# Mutating a helical minibinder against a bacterial DNA methylase

The target was a bacterial DNA methylase, possibly a single domain of it: MIKKFIPYDPKLKERARNLRLNSTLAEILLWKYLSGKQLEGYKFHRQKPLYRYIVDFFCSELMLAIEVDGISHDGKIHYDNQRQKFLESNDIKFLRFTENQVKCHMEGVWEVINDWIKHHKEG

The starting binder had 67 residues: GLSEEEREELEKEYKNIKKNYKETKSYYKKVKASSNGPSSKKLLRMMKDQLKITEKLIKELEEELQQ

Backbone model:
Amino acid sequence: MIKKFIPYDPKLKERARNLRLNSTLAEILLWKYLSGKQLEGYKFHRQKPLYRYIVDFFCSELMLAIEVDGISHDGKIHYDNQRQKFLESNDIKFLRFTENQVKCHMEGVWEVINDWIKHHKEG
Amino acid sequence: GLSEEEREELEKEYKNIKKNYKETKSYYKKVKASSNGPSSKKLLRMMKDQLKITEKLIKELEEELQQ
């Protein structure tokens, strides 16, 4: 259940919409498994604005962001590190996968996500 | 009109969108040719829907870039 509102810059709303219109193949493949509450009933959103950033997939009930490398619009390692540290300081947790992992090794990706959720519910 | 910075940003977005479109379309054709199971039907529908959306966006960006 989504109860907590996470603030975001309103200007990101249009950008997030445009990003959802231009999904990569890896995003489509991962979204096939994340959408429709298939992961133990948790609802994920694509290209979710959080503060001044947009994350690839987000579940507010878990406070979990899932990202596929190479989807970042800036592409710079320094910017990505600052973004992740900022969001983590606001209780957002991250799982990151490469495009190759998603395109070629989805079973492993799914195992990592399910294992994370199992430990999150235990903690 | 578009400023020089705005045009450069749109051209970057356009190239990226076309790259994504080509990759998804190529994969769509491979899956469509090789399988008819229920799992591939869902994936094919998702890819087909995305390709339609992306085609419309490409056309809109081409019109903006021609102004």

Two binder helices lay against a largely helical site. There the target offered hydrophobic side chains (Leu21, Leu25, Ile28, Leu29 and Trp31), a polar loop (Asn22, Ser23 and Thr24) and two positive charges (Lys32 and Lys103). Binding was never measured; all structures and effects described here were computed.

Each design was made from, and compared with, the best so far, called the working design. Residues below belong to the binder unless assigned to the target.

## 1. E23H+Y27I+L43M

Glu23 formed a salt bridge with target Lys103 and, like Tyr27, touched target Leu25. Leu43 rested against target Leu29 and Lys32. With E23H+Y27I+L43M introduced, binding was predicted to weaken greatly. The binder could not be placed reliably, perhaps because it lost a charge pair and an aromatic surface together.

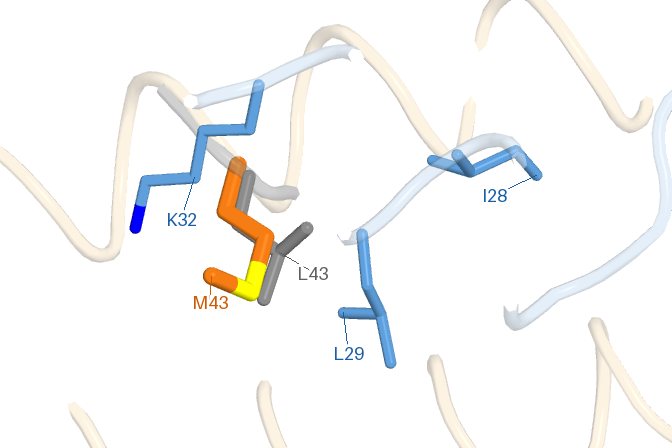
L43M laid onto the working design's pose, with the old side chain gray, the new one orange, and target Ile28, Leu29 and Lys32 blue. Only one of the repeated predictions is pictured each time, with dashes for its possible hydrogen bonds; the text goes by what most predictions agree on, which may be fewer bonds.

## 2. I17F+E23K+M47A

Ile17 touched target Asn22, Glu23 paired with target Lys103, and Met47 grazed target Leu25 and Ile28. The computed effect of I17F+E23K+M47A was strongly unfavorable. No dependable complex emerged. Repulsion between Lys23 and target Lys103 was one plausible contributor.

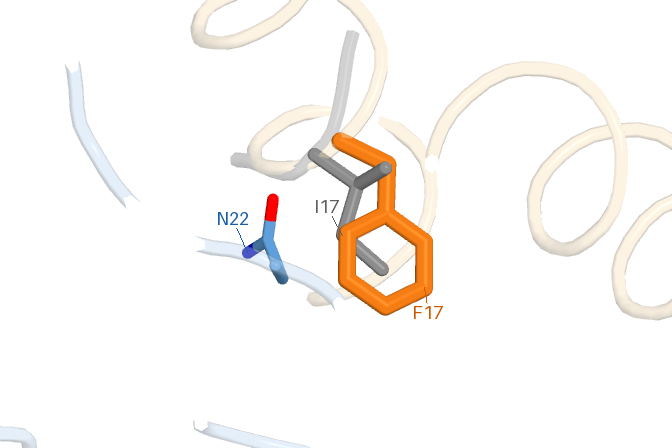
I17F laid onto the working design's pose, beside target Asn22.

## 3. I17L+S39T+K42H

Ile17 met target Asn22, while Ser39 and Lys42 both hydrogen-bonded to target Lys32. Applied to this binder, I17L+S39T+K42H was predicted to be detrimental. Leu17 kept the old contact, but Thr39 and His42 only brushed target Lys32. New contacts from Tyr27 to target Leu29 and from Leu57 to target Leu21 apparently did not compensate.

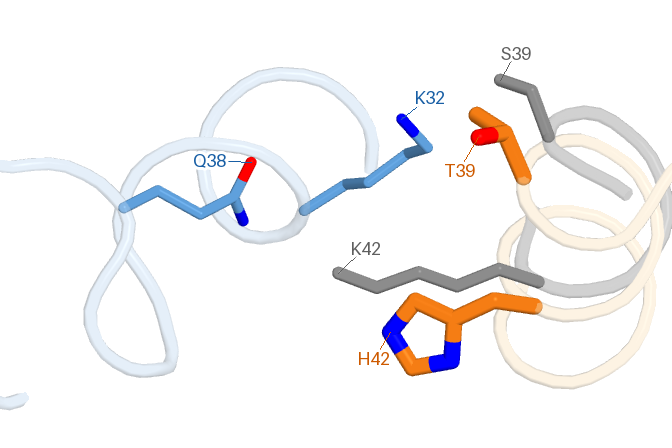
K42H and S39T with target Lys32 and Gln38.

## 4. K12R+E23N+K42F

Lys12 had no steady partner, Glu23 paired with target Lys103, and Lys42 bonded to the backbone of target Lys32. The binder was changed by K12R+E23N+K42F, and severe impairment of predicted binding followed. Its position became uncertain. Asparagine cannot form a salt bridge, nor can a phenylalanine ring replace lysine's hydrogen bond, so either loss may have mattered.

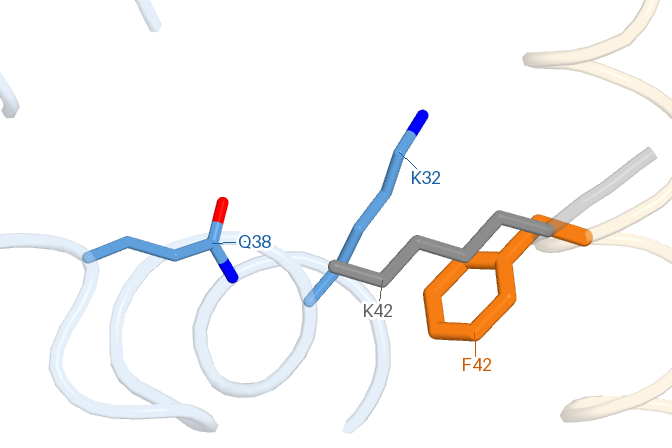
K42F with target Lys32 and Gln38.

## 5. E60M

Glu60, late in the second helix, made no lasting contact with the target. When E60M was introduced, modelled binding improved, and this became the working design. Met60 lay against target Asn18, and Leu57 gained contact with target Asn22. Meanwhile Asn20 lost its hydrogen bond to target Asn22, and Lys42 its packing against target Lys32. This lone mutation earned the credit, probably because a flexible, uncharged side chain settles against a surface more easily than a strongly hydrated carboxylate.

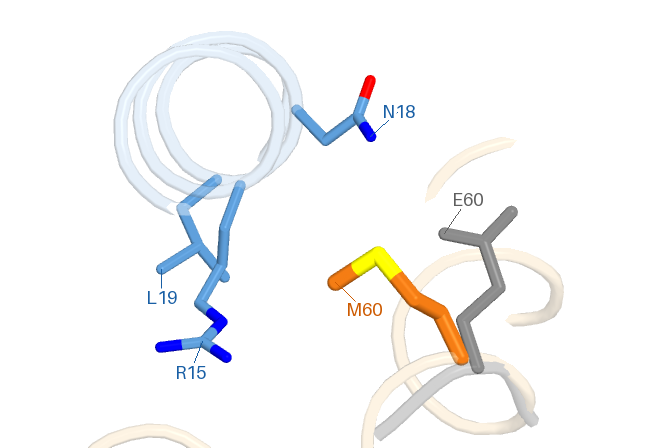
E60M, with the old binder laid onto the new pose, near target Arg15, Asn18 and Leu19.

## 6. K12A+S39G+L57F

Lys12 lacked a regular partner, Ser39 hydrogen-bonded to target Lys32, and Leu57 touched target Asn18, Leu21 and Asn22. For K12A+S39G+L57F, the predicted effect was highly unfavorable. The complex was too uncertain for contacts to explain the loss or implicate any one mutation.

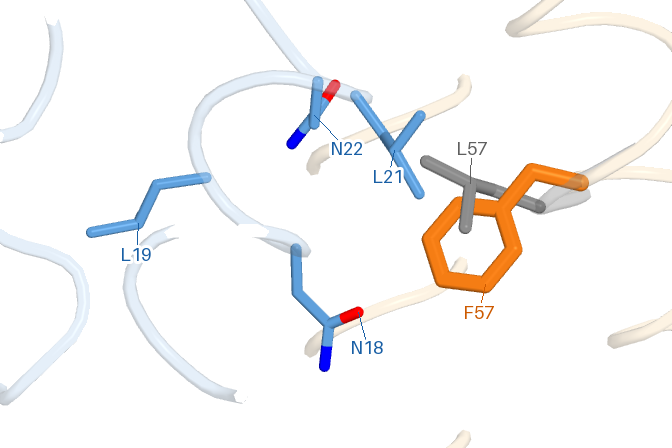
L57F with target Asn18, Leu19, Leu21 and Asn22.

## 7. T24I+Y27H+L57F

The binder's Thr24 grazed target Leu25 and Ile28, Tyr27 covered target Leu25 and Leu29, and Leu57 met target Asn18, Leu21 and Asn22. Applied to the working design, T24I+Y27H+L57F was predicted to be very detrimental. No trustworthy arrangement resulted. The smaller, more polar His27 may have covered the target's leucines poorly, though its effect was not isolated.

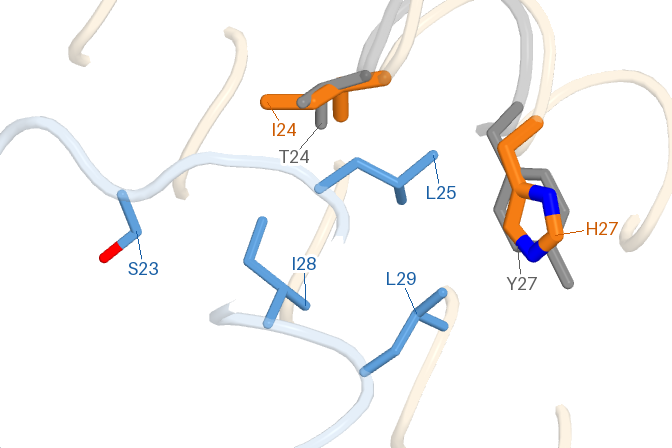
T24I and Y27H with target Ser23, Leu25, Ile28 and Leu29.

## 8. N20H+M46V+Q50H

Asn20 touched target Thr24, and Met46 lay against target Ile28, Trp31 and Lys32. Gln50 hydrogen-bonded to the target's Ser23 and Leu21 backbone. The change N20H+M46V+Q50H brought a large impairment in computed binding. The binder had no reliable placement. Valine lacks methionine's reach, and histidine may not have reproduced glutamine's bonding geometry.

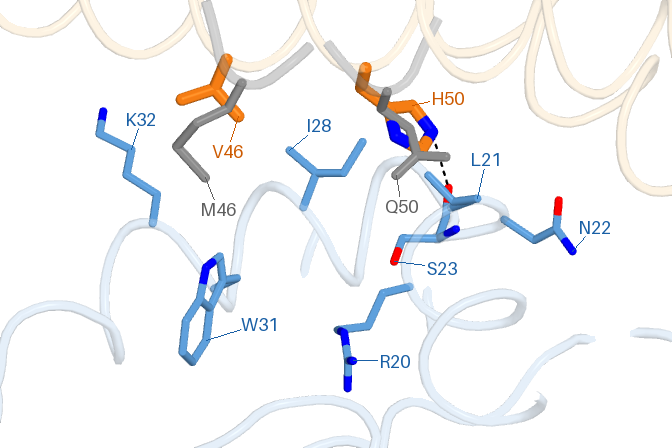
Q50H and M46V with target Leu21, Ser23, Ile28, Trp31 and Lys32.

## 9. K19L+E23D+Q50F

Lys19 made no steady contact, Glu23 paired with target Lys103, and Gln50 bonded to target Leu21 and Ser23. With K19L+E23D+Q50F in place, binding was expected to weaken sharply. New contacts could not be assigned. Aspartate kept the charge but may have been too short, while phenylalanine had no amide to offer the target's polar groups.

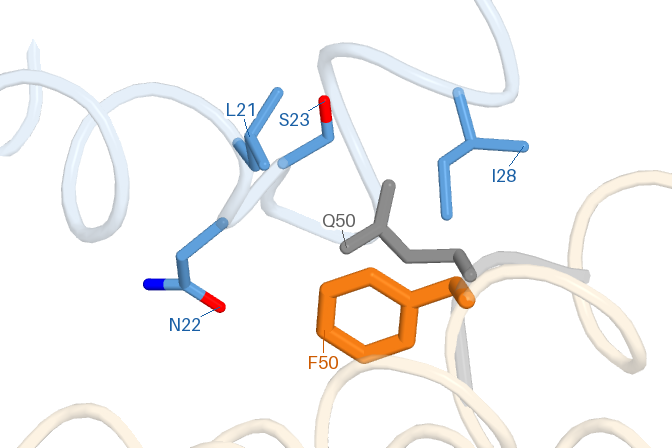
Q50F laid onto the working design's pose, with target Leu21, Asn22, Ser23 and Ile28.

## 10. L43V+Q50R+E64L

Leu43 touched target Leu29 and Lys32, Gln50 fitted against target Ser23 and Ile28, and Glu64 formed a salt bridge with target Arg15. The modelled effect of L43V+Q50R+E64L was strongly unfavorable. The docking was again doubtful. A long, charged arginine may have fitted badly in glutamine's place, but the shorter Val43 and the lost charge pair were also candidates.

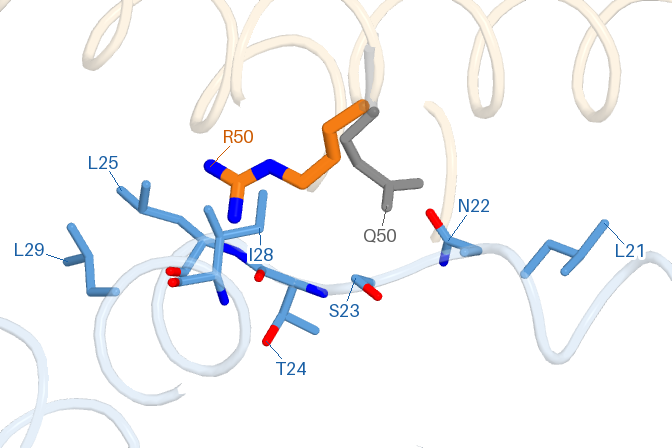
Q50R laid onto the working design's pose, with target Leu21 through Leu25, Ile28 and Leu29.

## 11. L2V+K19R+E23Y

Leu2 brushed target Arg15, Lys19 had no regular partner, and Glu23 met target Leu25 and Lys103. In this binder, L2V+K19R+E23Y was predicted to be severely detrimental. No convincing complex formed. Designs carrying histidine, lysine, asparagine, aspartate or tyrosine at position 23 had all fared badly. This suggested that glutamate's charge and length both mattered, although other mutations were always present.

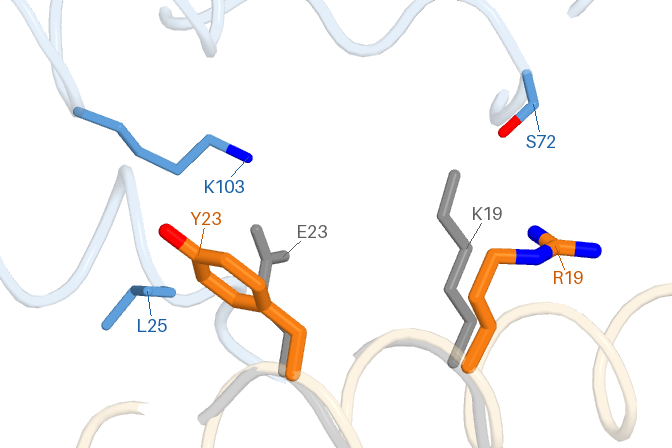
E23Y and K19R laid onto the working design's pose, with target Leu25, Ser72 and Lys103.

## 12. N16H+N20M+L57R

Asn16 grazed target Asn22 and Ser72, Asn20 touched target Thr24, and Leu57 met target Asn18, Leu21 and Asn22. The binder was changed by N16H+N20M+L57R, and predicted binding was impaired. Met20 reached target Asn22 and Thr24, but His16 and Arg57 held no steady contacts, and Ile17 lost its hold on target Asn22. The bond from Gln50 to target Ser23 shifted to that residue's backbone. Losing hydrophobic contact at position 57 was a likely cost.

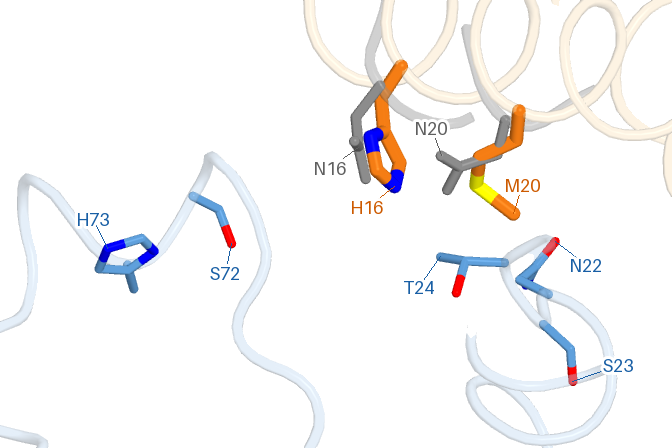
N20M and N16H with target Asn22, Ser23, Thr24, Ser72 and His73.

## 13. E9T+K19R+N20H

Glu9 and Lys19 had no lasting target contacts, and Asn20 touched target Thr24. Once E9T+K19R+N20H was introduced, computed binding weakened. His20 still touched target Thr24, and the other two positions remained unengaged, so the contacts did not explain the decline.

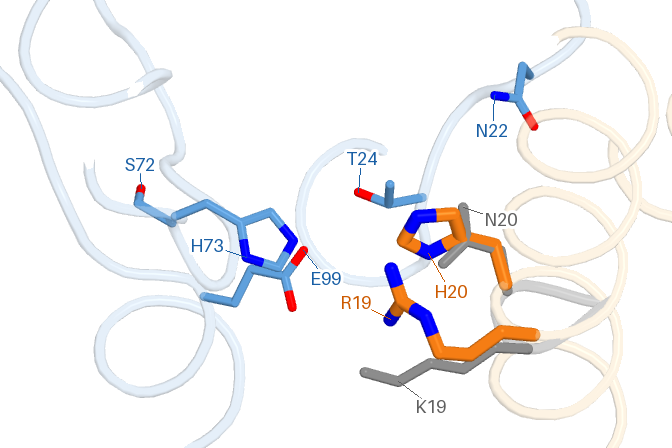
N20H and K19R with target Asn22, Thr24, Ser72, His73 and Glu99.

## 14. Y14R+I17A+L57F

Tyr14 had no steady partner, Ile17 touched target Asn22, and Leu57 met target Asn18, Leu21 and Asn22. The predicted effect of Y14R+I17A+L57F was favorable, and all three mutations entered the working design. Phe57 kept leucine's partners, Ala17 only skimmed target Asn22, and Arg14 stayed unengaged. Asn20 gained hydrogen bonds to the side chain and backbone of target Asn22, and Thr54 bonded to the backbone of target Leu21.

L57F had also appeared in designs 6 and 7, so its companions evidently mattered. The small Ala17 may have made room for the ring and let the target's loop approach, but no design tested that pairing alone.

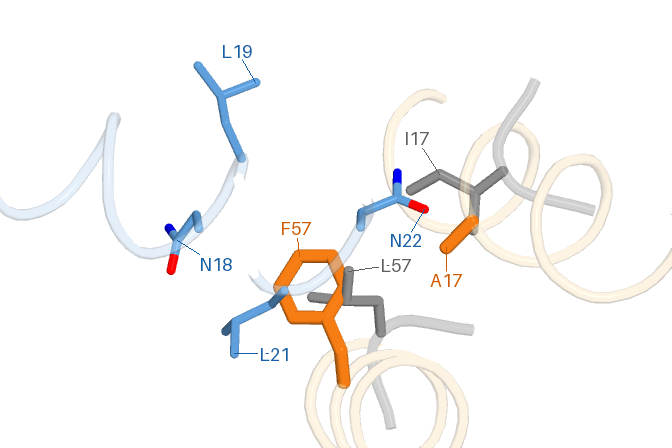
L57F and I17A with target Asn18, Leu19, Leu21 and Asn22.

## 15. S39G+I53K+K56Y

Ser39 hydrogen-bonded to target Lys32, Ile53 touched target Leu21, and Lys56 had no regular contact. Applied here, S39G+I53K+K56Y was predicted to be beneficial, and the set was carried forward. Tyr56 and Lys53 both lay against target Leu21, with which Thr54 gained a backbone-to-backbone hydrogen bond. Fuller burial of that leucine may have outweighed two apparent costs: Gly39 merely brushed target Lys32, and Lys53 sat near the like charge of target Arg46.

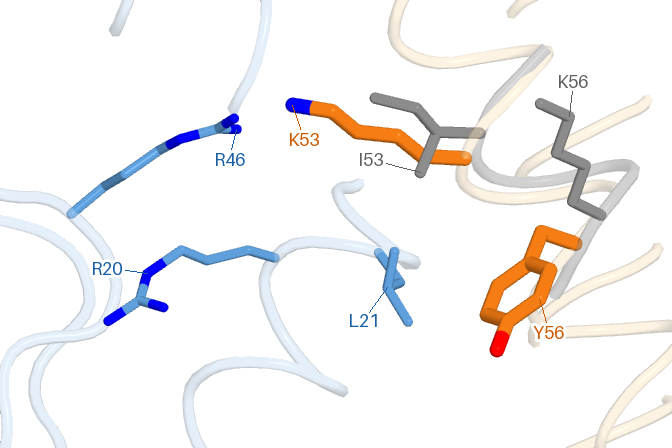
I53K and K56Y with target Arg20, Leu21 and Arg46.

## 16. K42Q

Lys42 lay against target Lys32 and hydrogen-bonded to its backbone. The binder was changed by K42Q, with essentially no net effect on predicted binding, and the working design kept lysine. Gln42 preserved the packing without the hydrogen bond, suggesting that this bond contributed little here.

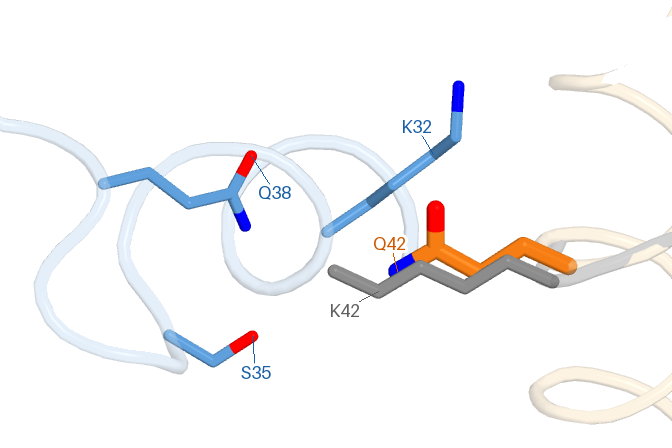
K42Q with target Lys32, Ser35 and Gln38.

## What the target favored

Design 15 was the best overall, with predicted binding far better than at the start. It carried Y14R+I17A+S39G+I53K+K56Y+L57F+E60M.

Its sequence was: GLSEEEREELEKERKNAKKNYKETKSYYKKVKASSNGPGSKKLLRMMKDQLKKTEYFIKMLEEELQQ

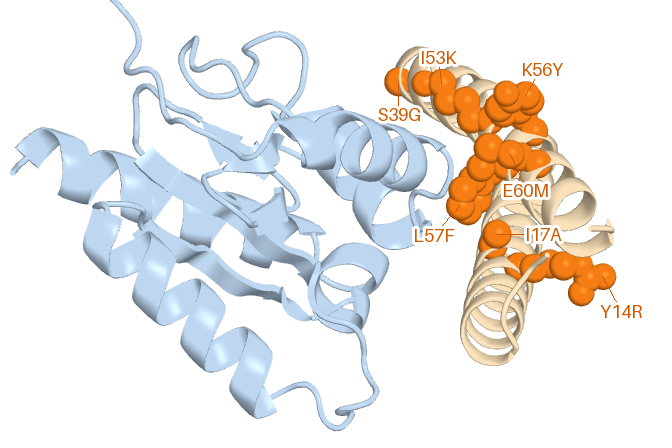
The whole final complex, with the target pale blue, the binder pale orange, and side chains that differ from the start as orange spheres.

The predictions favored keeping the hydrophobic center: aromatic Tyr27 on target Leu25, Leu43 on target Leu29, and the long Met46 against target Ile28 and Trp31. They also favored three polar side chains, with Glu23 reaching target Lys103, Gln50 bonding to target Ser23 and the nearby backbone, and Asn20 bonding to target Asn22. Every design that replaced one of these six fared worse, although none of those mutations was tested alone. Position 42 accepted either lysine or glutamine.

The predicted gains gathered around target Asn18, Leu21 and Asn22. Methionine at position 60 helped on its own, though it was not among the final design's main contacts. Aromatic residues at positions 56 and 57 and a small one at 17 were favored within combinations, alongside hydrogen bonds from Thr54 to the target's backbone. The predictions thus favored building nonpolar surface around target Leu21, while avoiding a charged arginine at position 57, shorter side chains at 43 and 46, and replacement of Glu23 or Gln50.